Biochemist: The target is a DUF1572 domain-containing protein from the Bacteroidota/Chlorobiota group, possibly just one domain of it.

Its sequence: MKNISALFIRHLDDLHKEISSYKNEKDIWKLTGDISNTPGNLCLHICGNLNFFIGNLIGNNGYVRYRDREFSDKNVSRARLLNLINETKNSVADILDKLNDEDFHKIYPDDRFGEKSTFAYIL

The starting nanobody, numbered sequentially rather than by an antibody scheme: QVQLQESGGGLVQPGGSLRLSCAASGDIFSILPVGWYRQSPGKQRELVATILADIPIVHVYSVKGRFTISRENAKNAWYLQMNSLKPEDTGVYYCHAEGLYTADSWGQGTQVTVSS

Modelled complex:
């Protein structure tokens, strides 16, 4: 059945609720307790990860990931973070839900001309 | 802190098979990738395969149809099945898990040698 995207969407919805819940927007960028990643950086990291592995590698959408910036950027507004989560949800759903046909077994990044590339095999 | 332990490397003749295993000693975040890198002599470490939740991805064209990544969530483990091995597959294979923080988790590496 078509539940391949459901896990990702559930996690992204939880992230959206978490980012929305901060009373003061700047608390999104504060470390609390013994955690080593702010809520904002966690958001950038999860979205960057999914946009790269699903968006670029599976969907071939040209996303360019700057992984180090996911942990170092600090001046992203709540509104922009929430929009990033929603954009990531839409990309994940669009790409993965289109794979529920016979394409599950033959997802390949293009390398027919010898360029280094990535292939995806979905069981 | 997550620790990763590889097993299954070794010496094999061309055309042979090996199955690499990675066991994790801690929680792996389900929507972040786990996988395998390799480093061939004189080359940079390269990403070979990942599995993101239950979606396997092979990243090196020359291993298409020969390498398969799989995951056993109950054992907190993932595997690289390597068939039809060629001398160019020789290298140190590292299991890898992307973390929620800047530091990723890496295994210590297992040697794979494909030689007559």
């Amino acid at each position: 059945m078509k539940n391949i995207s459901a896990l990702f969407i559930r996690h992204l919805d939880d992230l959206h609720k978490e980012i929305s819940s901060y009373k003061n927007e700047k608390d999104i960028w504060k470390l609390t307790g013994d955690i080593s990643n702010t809520p904002g950086n966690l958001c950038l990291h999860i979205c960057g990860n999914l946009n790269f592995f699903i968006g670029n590698l599976i969907g071939n959408n040209g996303y360019v990931r700057y992984r180090d910036r996911e942990f170092s950027d600090k001046n992203v507004s709540r509104a922009r973070l929430l929009n990033l989560i929603n954009e990531t949800k839409n990309s994940v759903a669009d790409i993965l839900d289109k794979l529920n046909d016979e394409d599950f077994h033959k997802i390949y990044p293009d390398d027919r001309f010898g360029e280094k590339s990535t292939f995806a095999y979905i069981l | 802190q997550v620790q990763l332990q590889e097993s299954g490397g070794g010496l094999v003749q061309p055309g042979g098979s090996l199955r690499l295993s990675c066991a994790a000693s801690g929680d792996i975040f389900s929507i972040l990738p786990v996988g395998w890198y390799r480093q061939s002599p004189g080359k940079q470490r390269e990403l070979v395969a990942t599995i993101l939740a239950d979606i396997p991805i092979v990243h090196v064209y020359s291993v298409k149809g020969r390498f398969t990544i799989s995951r056993e969530n109950a054992k907190n483990a993932w595997y690289l099945q390597m068939n039809s091995l060629k001398p160019e597959d020789t290298g140190v294979y590292y299991c890898h898990a992307e973390g929620l923080y800047t530091a990723d988790s890496w295994g210590q590496g297992t040697q794979v040698t494909v030689s007559s």

Where is the site?

Structural biologist: It spans target helices carrying F8, H11, H45 and F53, a strand from T118 to I122, and nearby loops. Every structure and outcome here is a computed prediction, with nothing measured at the bench.

Biochemist: The first round edits the nanobody with P33A+I57L. P33 in CDR1 touches target N49 and F53, while I57 in CDR2 touches target I58 and A120. What happens?

Structural biologist: The predicted effect is strongly negative, so the start remains the running best. The variant has no reliable placement, and either edit could be responsible.

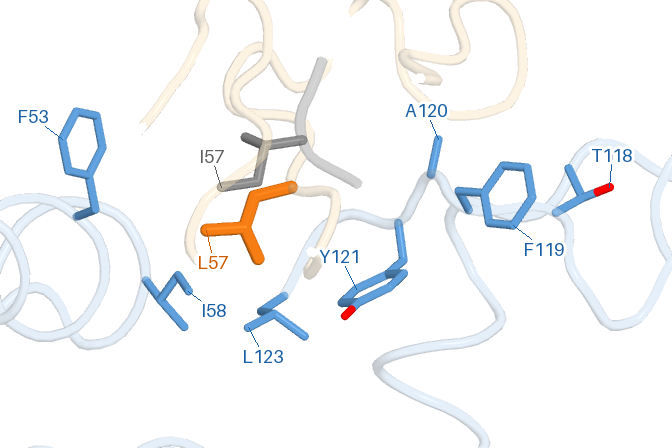
I57L near target F53, I58 and A120, with the old side chain gray, the new one orange and target residues blue. Each close-up shows one of several predicted models, with close polar atoms joined by dashes; the text counts only contacts that most of the models share.

Biochemist: What about I57Y alone, replacing that same contact with target I58 and A120?

Structural biologist: It is expected to be a weaker binder. The pose shifts as tyrosine meets target F53 and L57 and hydrogen-bonds to the F53 backbone. Binder E98 loses its salt bridge with target R65. The ring may be too bulky for the original arrangement.

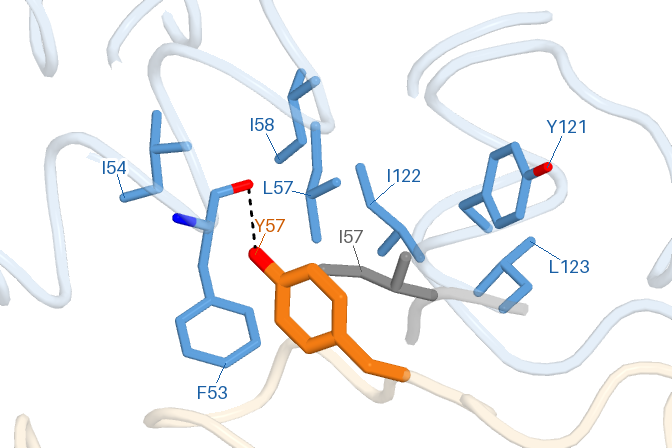
I57Y with target F53, L57 and I58.

Biochemist: Next is P56L in CDR2, where proline rests against target Y121 and I122.

Structural biologist: That is predicted to boost binding, and it joins the running best. In a shifted pose, leucine reaches target F53 and I58, while binder I55 gains a backbone hydrogen bond with target L123. A longer hydrophobic side chain and a freer backbone probably both suit this spot.

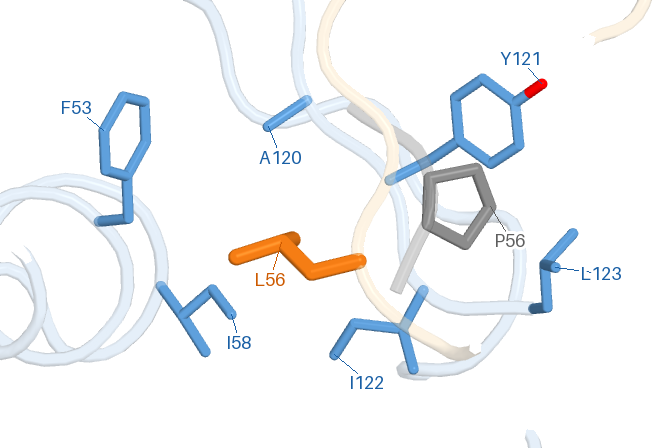
P56L with target F53, I58, Y121 and I122.

Biochemist: Binder I57 now lies against target Y121 and L123, sharing a backbone hydrogen bond with Y121. How does I57K fare?

Structural biologist: It is predicted to be very harmful. Lysine keeps those contacts, though binder L32 loses target H45. The contacts explain little, but a charge may be unwelcome on this hydrophobic surface.

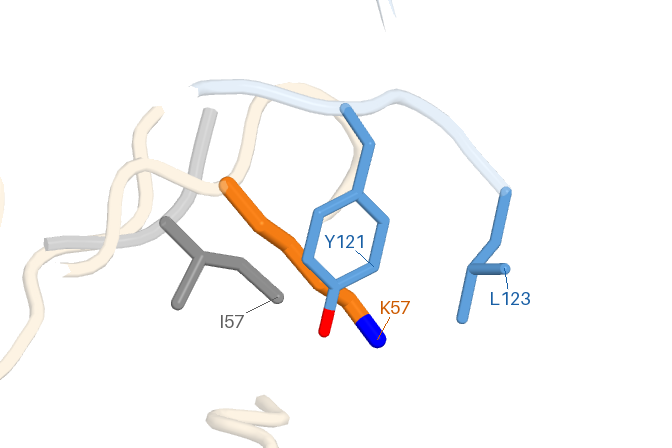
I57K with target Y121 and L123.

Biochemist: Then I51V+V58D, both in CDR2. I51 only grazes target L123, and V58 contacts target F53, T118 and A120.

Structural biologist: Expect a much weaker binder, with no dependable predicted pose. Burying aspartate could be costly, but the pair doesn't isolate that effect.

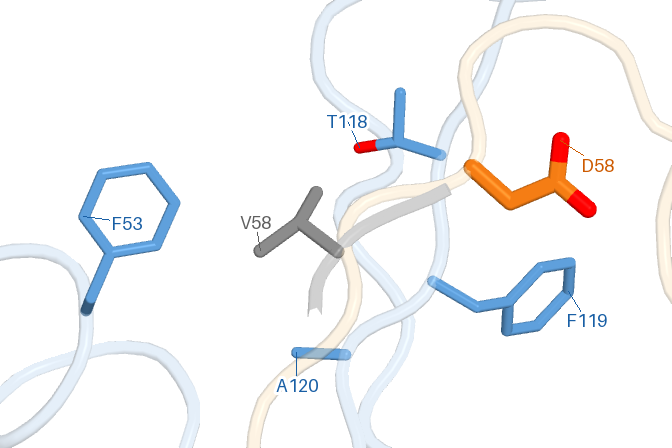
V58D, laid onto the earlier design's pose, with target F53, T118 and A120.

Biochemist: In CDR1, I31 nestles against target L7, F8 and H11. What does I31Q do?

Structural biologist: It is predicted to diminish binding sharply. Glutamine hydrogen-bonds to target H11 but gives up L7 and F8, and binder S30 loses its own bond to H11. A polar contact seems a poor trade for that hydrophobic packing.

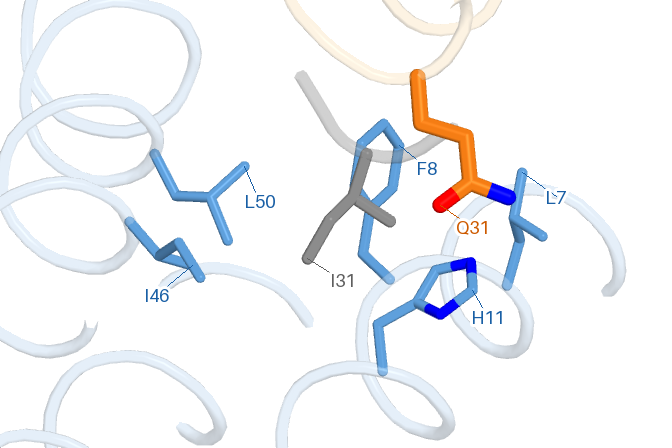
I31Q with target L7, F8 and H11.

Biochemist: Over in CDR3, there is Y101H. The tyrosine touches target I35, and its backbone bonds to target S36 and N37.

Structural biologist: The predicted effect is positive, so H101 is carried forward with L56. Histidine still touches target I35 and keeps backbone bonds to S36 and N37. Elsewhere, binder L52 and I55 regain target I54 and L96, respectively. Perhaps the smaller ring lets the nanobody settle better, though the local contacts don't show why.

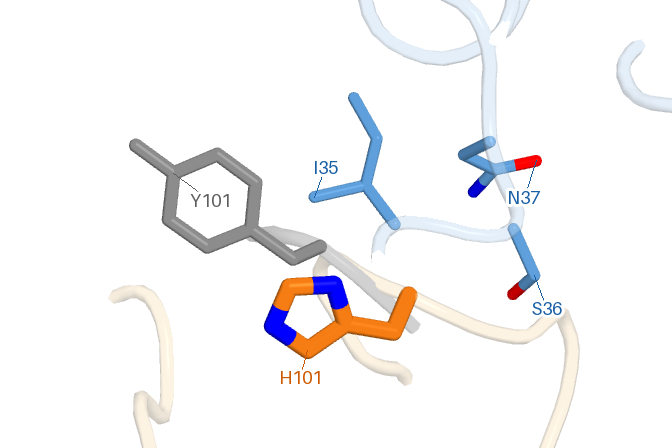
Y101H with target I35, S36 and N37.

Biochemist: And G99T nearby? The glycine hardly reaches target N37 and H45.

Structural biologist: The predicted effect is strongly negative. The backbone gains a bond to target H45, but binder H101 loses one to target S36, and the two regained CDR2 contacts disappear. The loop may need glycine's flexibility.

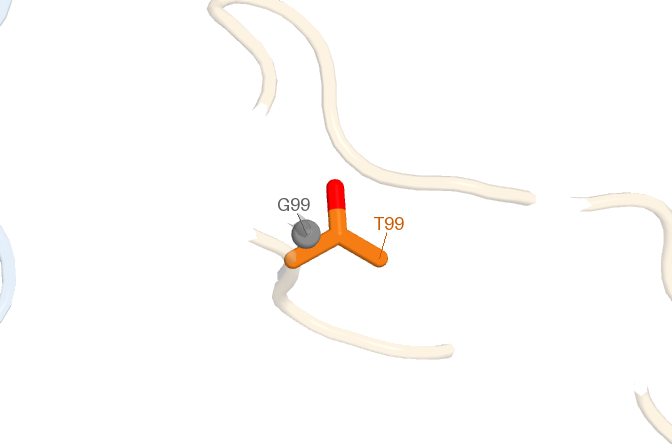
G99T, with no target residue close enough to be drawn.

Biochemist: Binder V58 currently contacts target F53, D110 and A120. What comes of V58I?

Structural biologist: It is expected to be a far weaker binder. Of those partners, isoleucine retains only F53, and framework L47 loses target F113. Even one extra carbon appears hard to accommodate here.

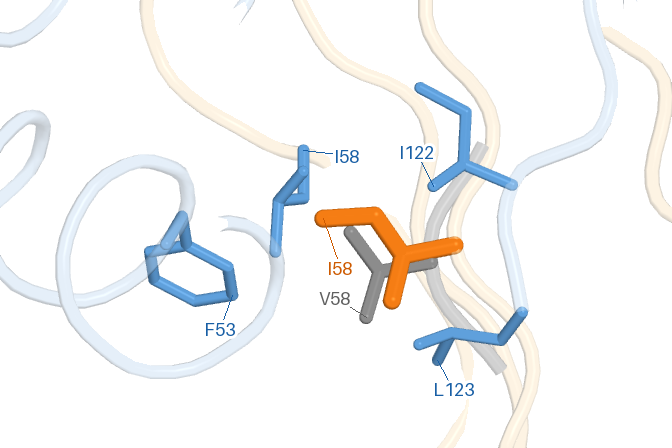
V58I, with the old binder laid onto the new pose, near target F53, I58 and I122.

Biochemist: How about L56E, replacing the leucine that sits against target F53 and I58?

Structural biologist: That is predicted to diminish binding greatly. Glutamate lies by target Y121 and L123 instead. Its backbone bonds to Y121, while binder I55 and I57 lose their backbone bonds to the target. The charge probably avoids the hydrophobic patch, disturbing the strand pairing.

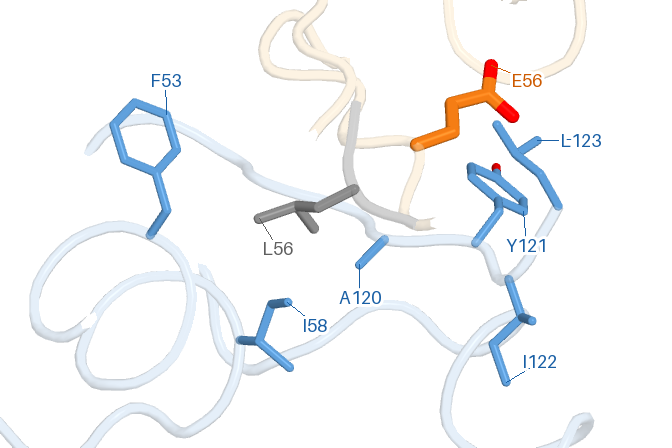
L56E with target F53, I58, Y121 and L123.

Biochemist: The next round is V58E, again at the valine touching target F53, D110 and A120.

Structural biologist: It is predicted to be harmful. Glutamate forms a salt bridge with target R112 and a hydrogen bond to S117, but sits near the like-charged D110. It also leaves F53 and A120, and the new polar contacts apparently don't repay that loss.

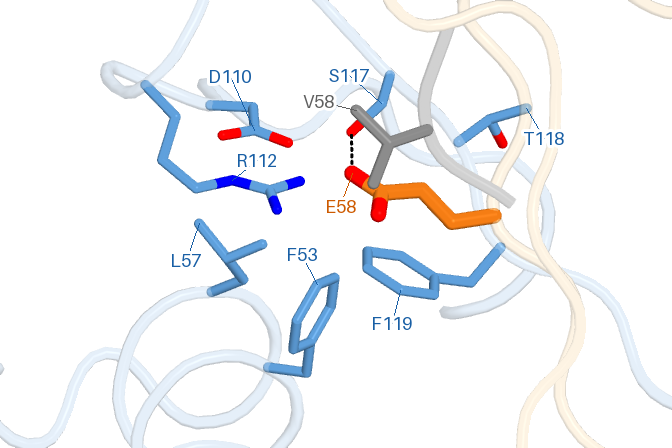
V58E with target D110, R112 and S117.

Biochemist: And V58Q, an uncharged replacement for that valine?

Structural biologist: The predicted effect is negative too. Glutamine hydrogen-bonds to target D110 and S117, yet likewise abandons F53 and A120. So repulsion can't be the whole explanation. Together with isoleucine, these variants suggest a snug space suited to valine.

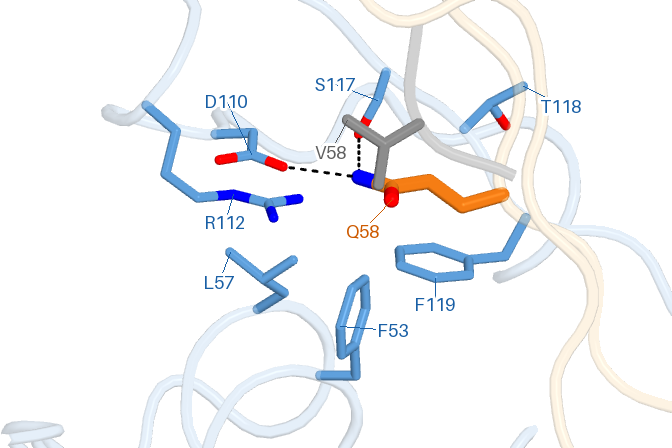
V58Q with target D110, S117 and F119.

Biochemist: What about L100P in CDR3? Leucine touches target L42, with a backbone bond to target N37.

Structural biologist: It is predicted to be harmless, about level with the running best, which keeps leucine. Proline preserves both contacts, suggesting that the loop tolerates its ring.

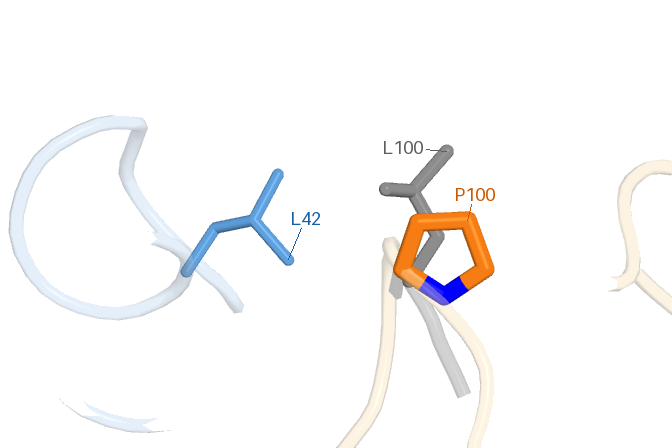
L100P with target L42.

Biochemist: Now P33N+A53M. Binder P33 contacts target N49 and F53, and binder A53, in CDR2, contacts target F8.

Structural biologist: Together they are predicted to be very harmful. Asparagine bonds to target N49 but leaves F53, and methionine reaches target F8, H11 and L50. The pose shifts, and binder I31 loses target L7, F8 and H11. Methionine may crowd it out, although neither edit can be blamed alone.

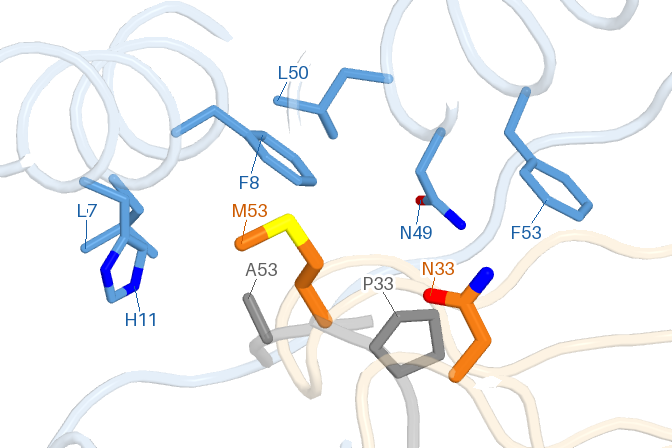
P33N+A53M with target F8, H11, N49, L50 and F53.

Biochemist: In CDR1, L32 lies along target H45, I46 and N49. What happens with L32I?

Structural biologist: It is expected to be a weaker binder. Isoleucine makes no consistent target contact, and binder E98 loses a hydrogen bond to target H45. Branching closer to the backbone probably spoils the reach toward this helix.

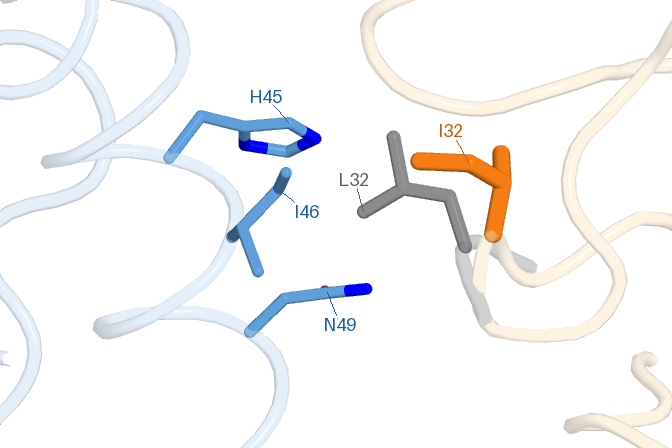
L32I with target H45, I46 and N49.

Biochemist: Then I51L+H59L in CDR2. I51 just brushes target L123. H59 rests on target F119 and Y121, sharing a backbone bond with F119.

Structural biologist: The pair is predicted to be helpful, and both edits enter the running best. Each keeps its predecessor's contacts, while binder L56 gains target A120. Leucine at 59 may suit those aromatic neighbors better, but the credit can't be divided.

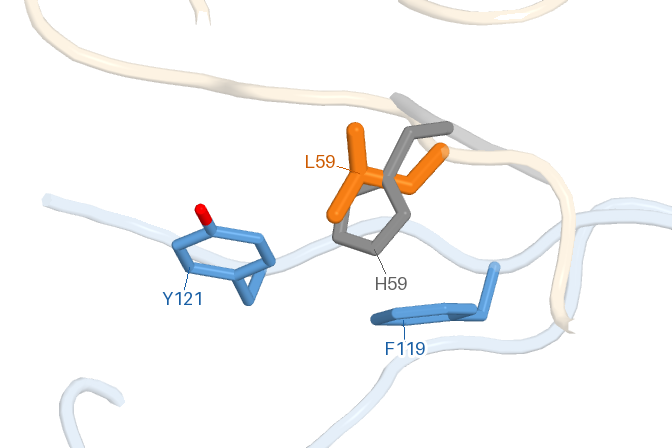
H59L with target F119 and Y121.

Biochemist: Binder L56 now touches target F53, I58, A120, Y121 and I122. What does L56T do?

Structural biologist: It is predicted to diminish binding severely. Threonine keeps only Y121, bonding to its backbone, and binder I55 and I57 lose their backbone bonds to the target, as with glutamate. It is probably too short and polar to fill leucine's place.

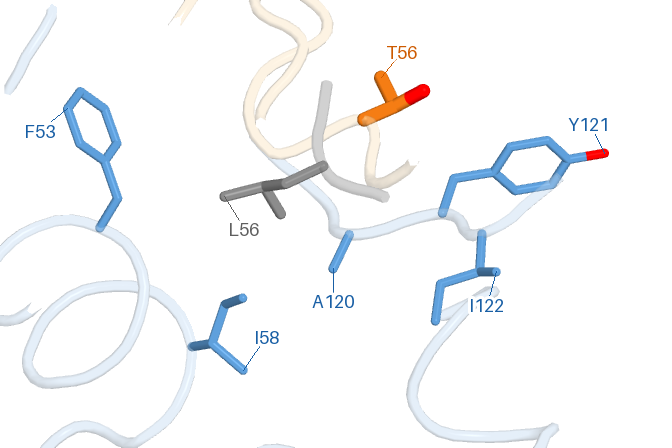
L56T with target F53, I58, A120, Y121 and I122.

Biochemist: Which design comes out best overall?

Structural biologist: The one carrying I51L+P56L+H59L+Y101H. It is expected to be a much stronger binder than the start, and its interface is predicted with confidence.

Its sequence: QVQLQESGGGLVQPGGSLRLSCAASGDIFSILPVGWYRQSPGKQRELVATLLADILIVLVYSVKGRFTISRENAKNAWYLQMNSLKPEDTGVYYCHAEGLHTADSWGQGTQVTVSS

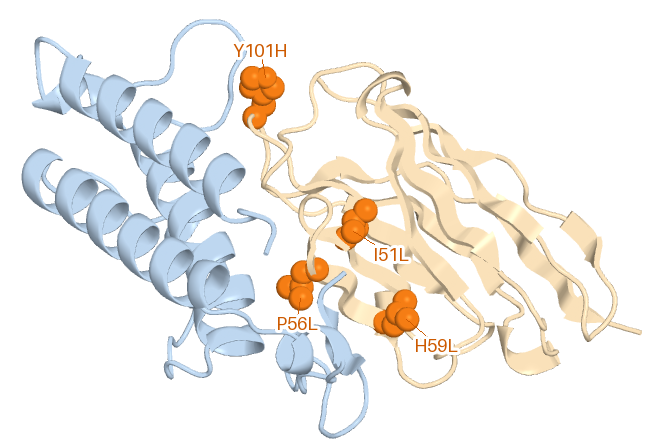
The whole final complex, with the target pale blue, the binder pale orange and side chains that differ from the start as orange spheres.

Biochemist: So what does this target want from a binder?

Structural biologist: The predictions favor a hydrophobic CDR2 stretch paired with the target's strand, with binder I55, I57, L59 and framework Y61 making backbone bonds to target L123, Y121, F119 and S117, respectively. They prefer leucine at 56 and compact valine at 58 against target F53 and A120, with isoleucine at 57. Leucines at 51 and 59 are supported only as a pair.

In CDR1, they favor I31 against target L7, F8 and H11, and L32 against target H45 and N49. In CDR3, they favor glycine at 99, leucine or proline at 100, and histidine over tyrosine at 101. Binder E98 and D104 form salt bridges with target R67, though neither is varied.

They disfavor charged or polar replacements at 31 and 56 through 58, extra bulk at 57 and 58, and altered branching at 32. On this surface, a new hydrogen bond or salt bridge is not predicted to make up for lost hydrophobic fit.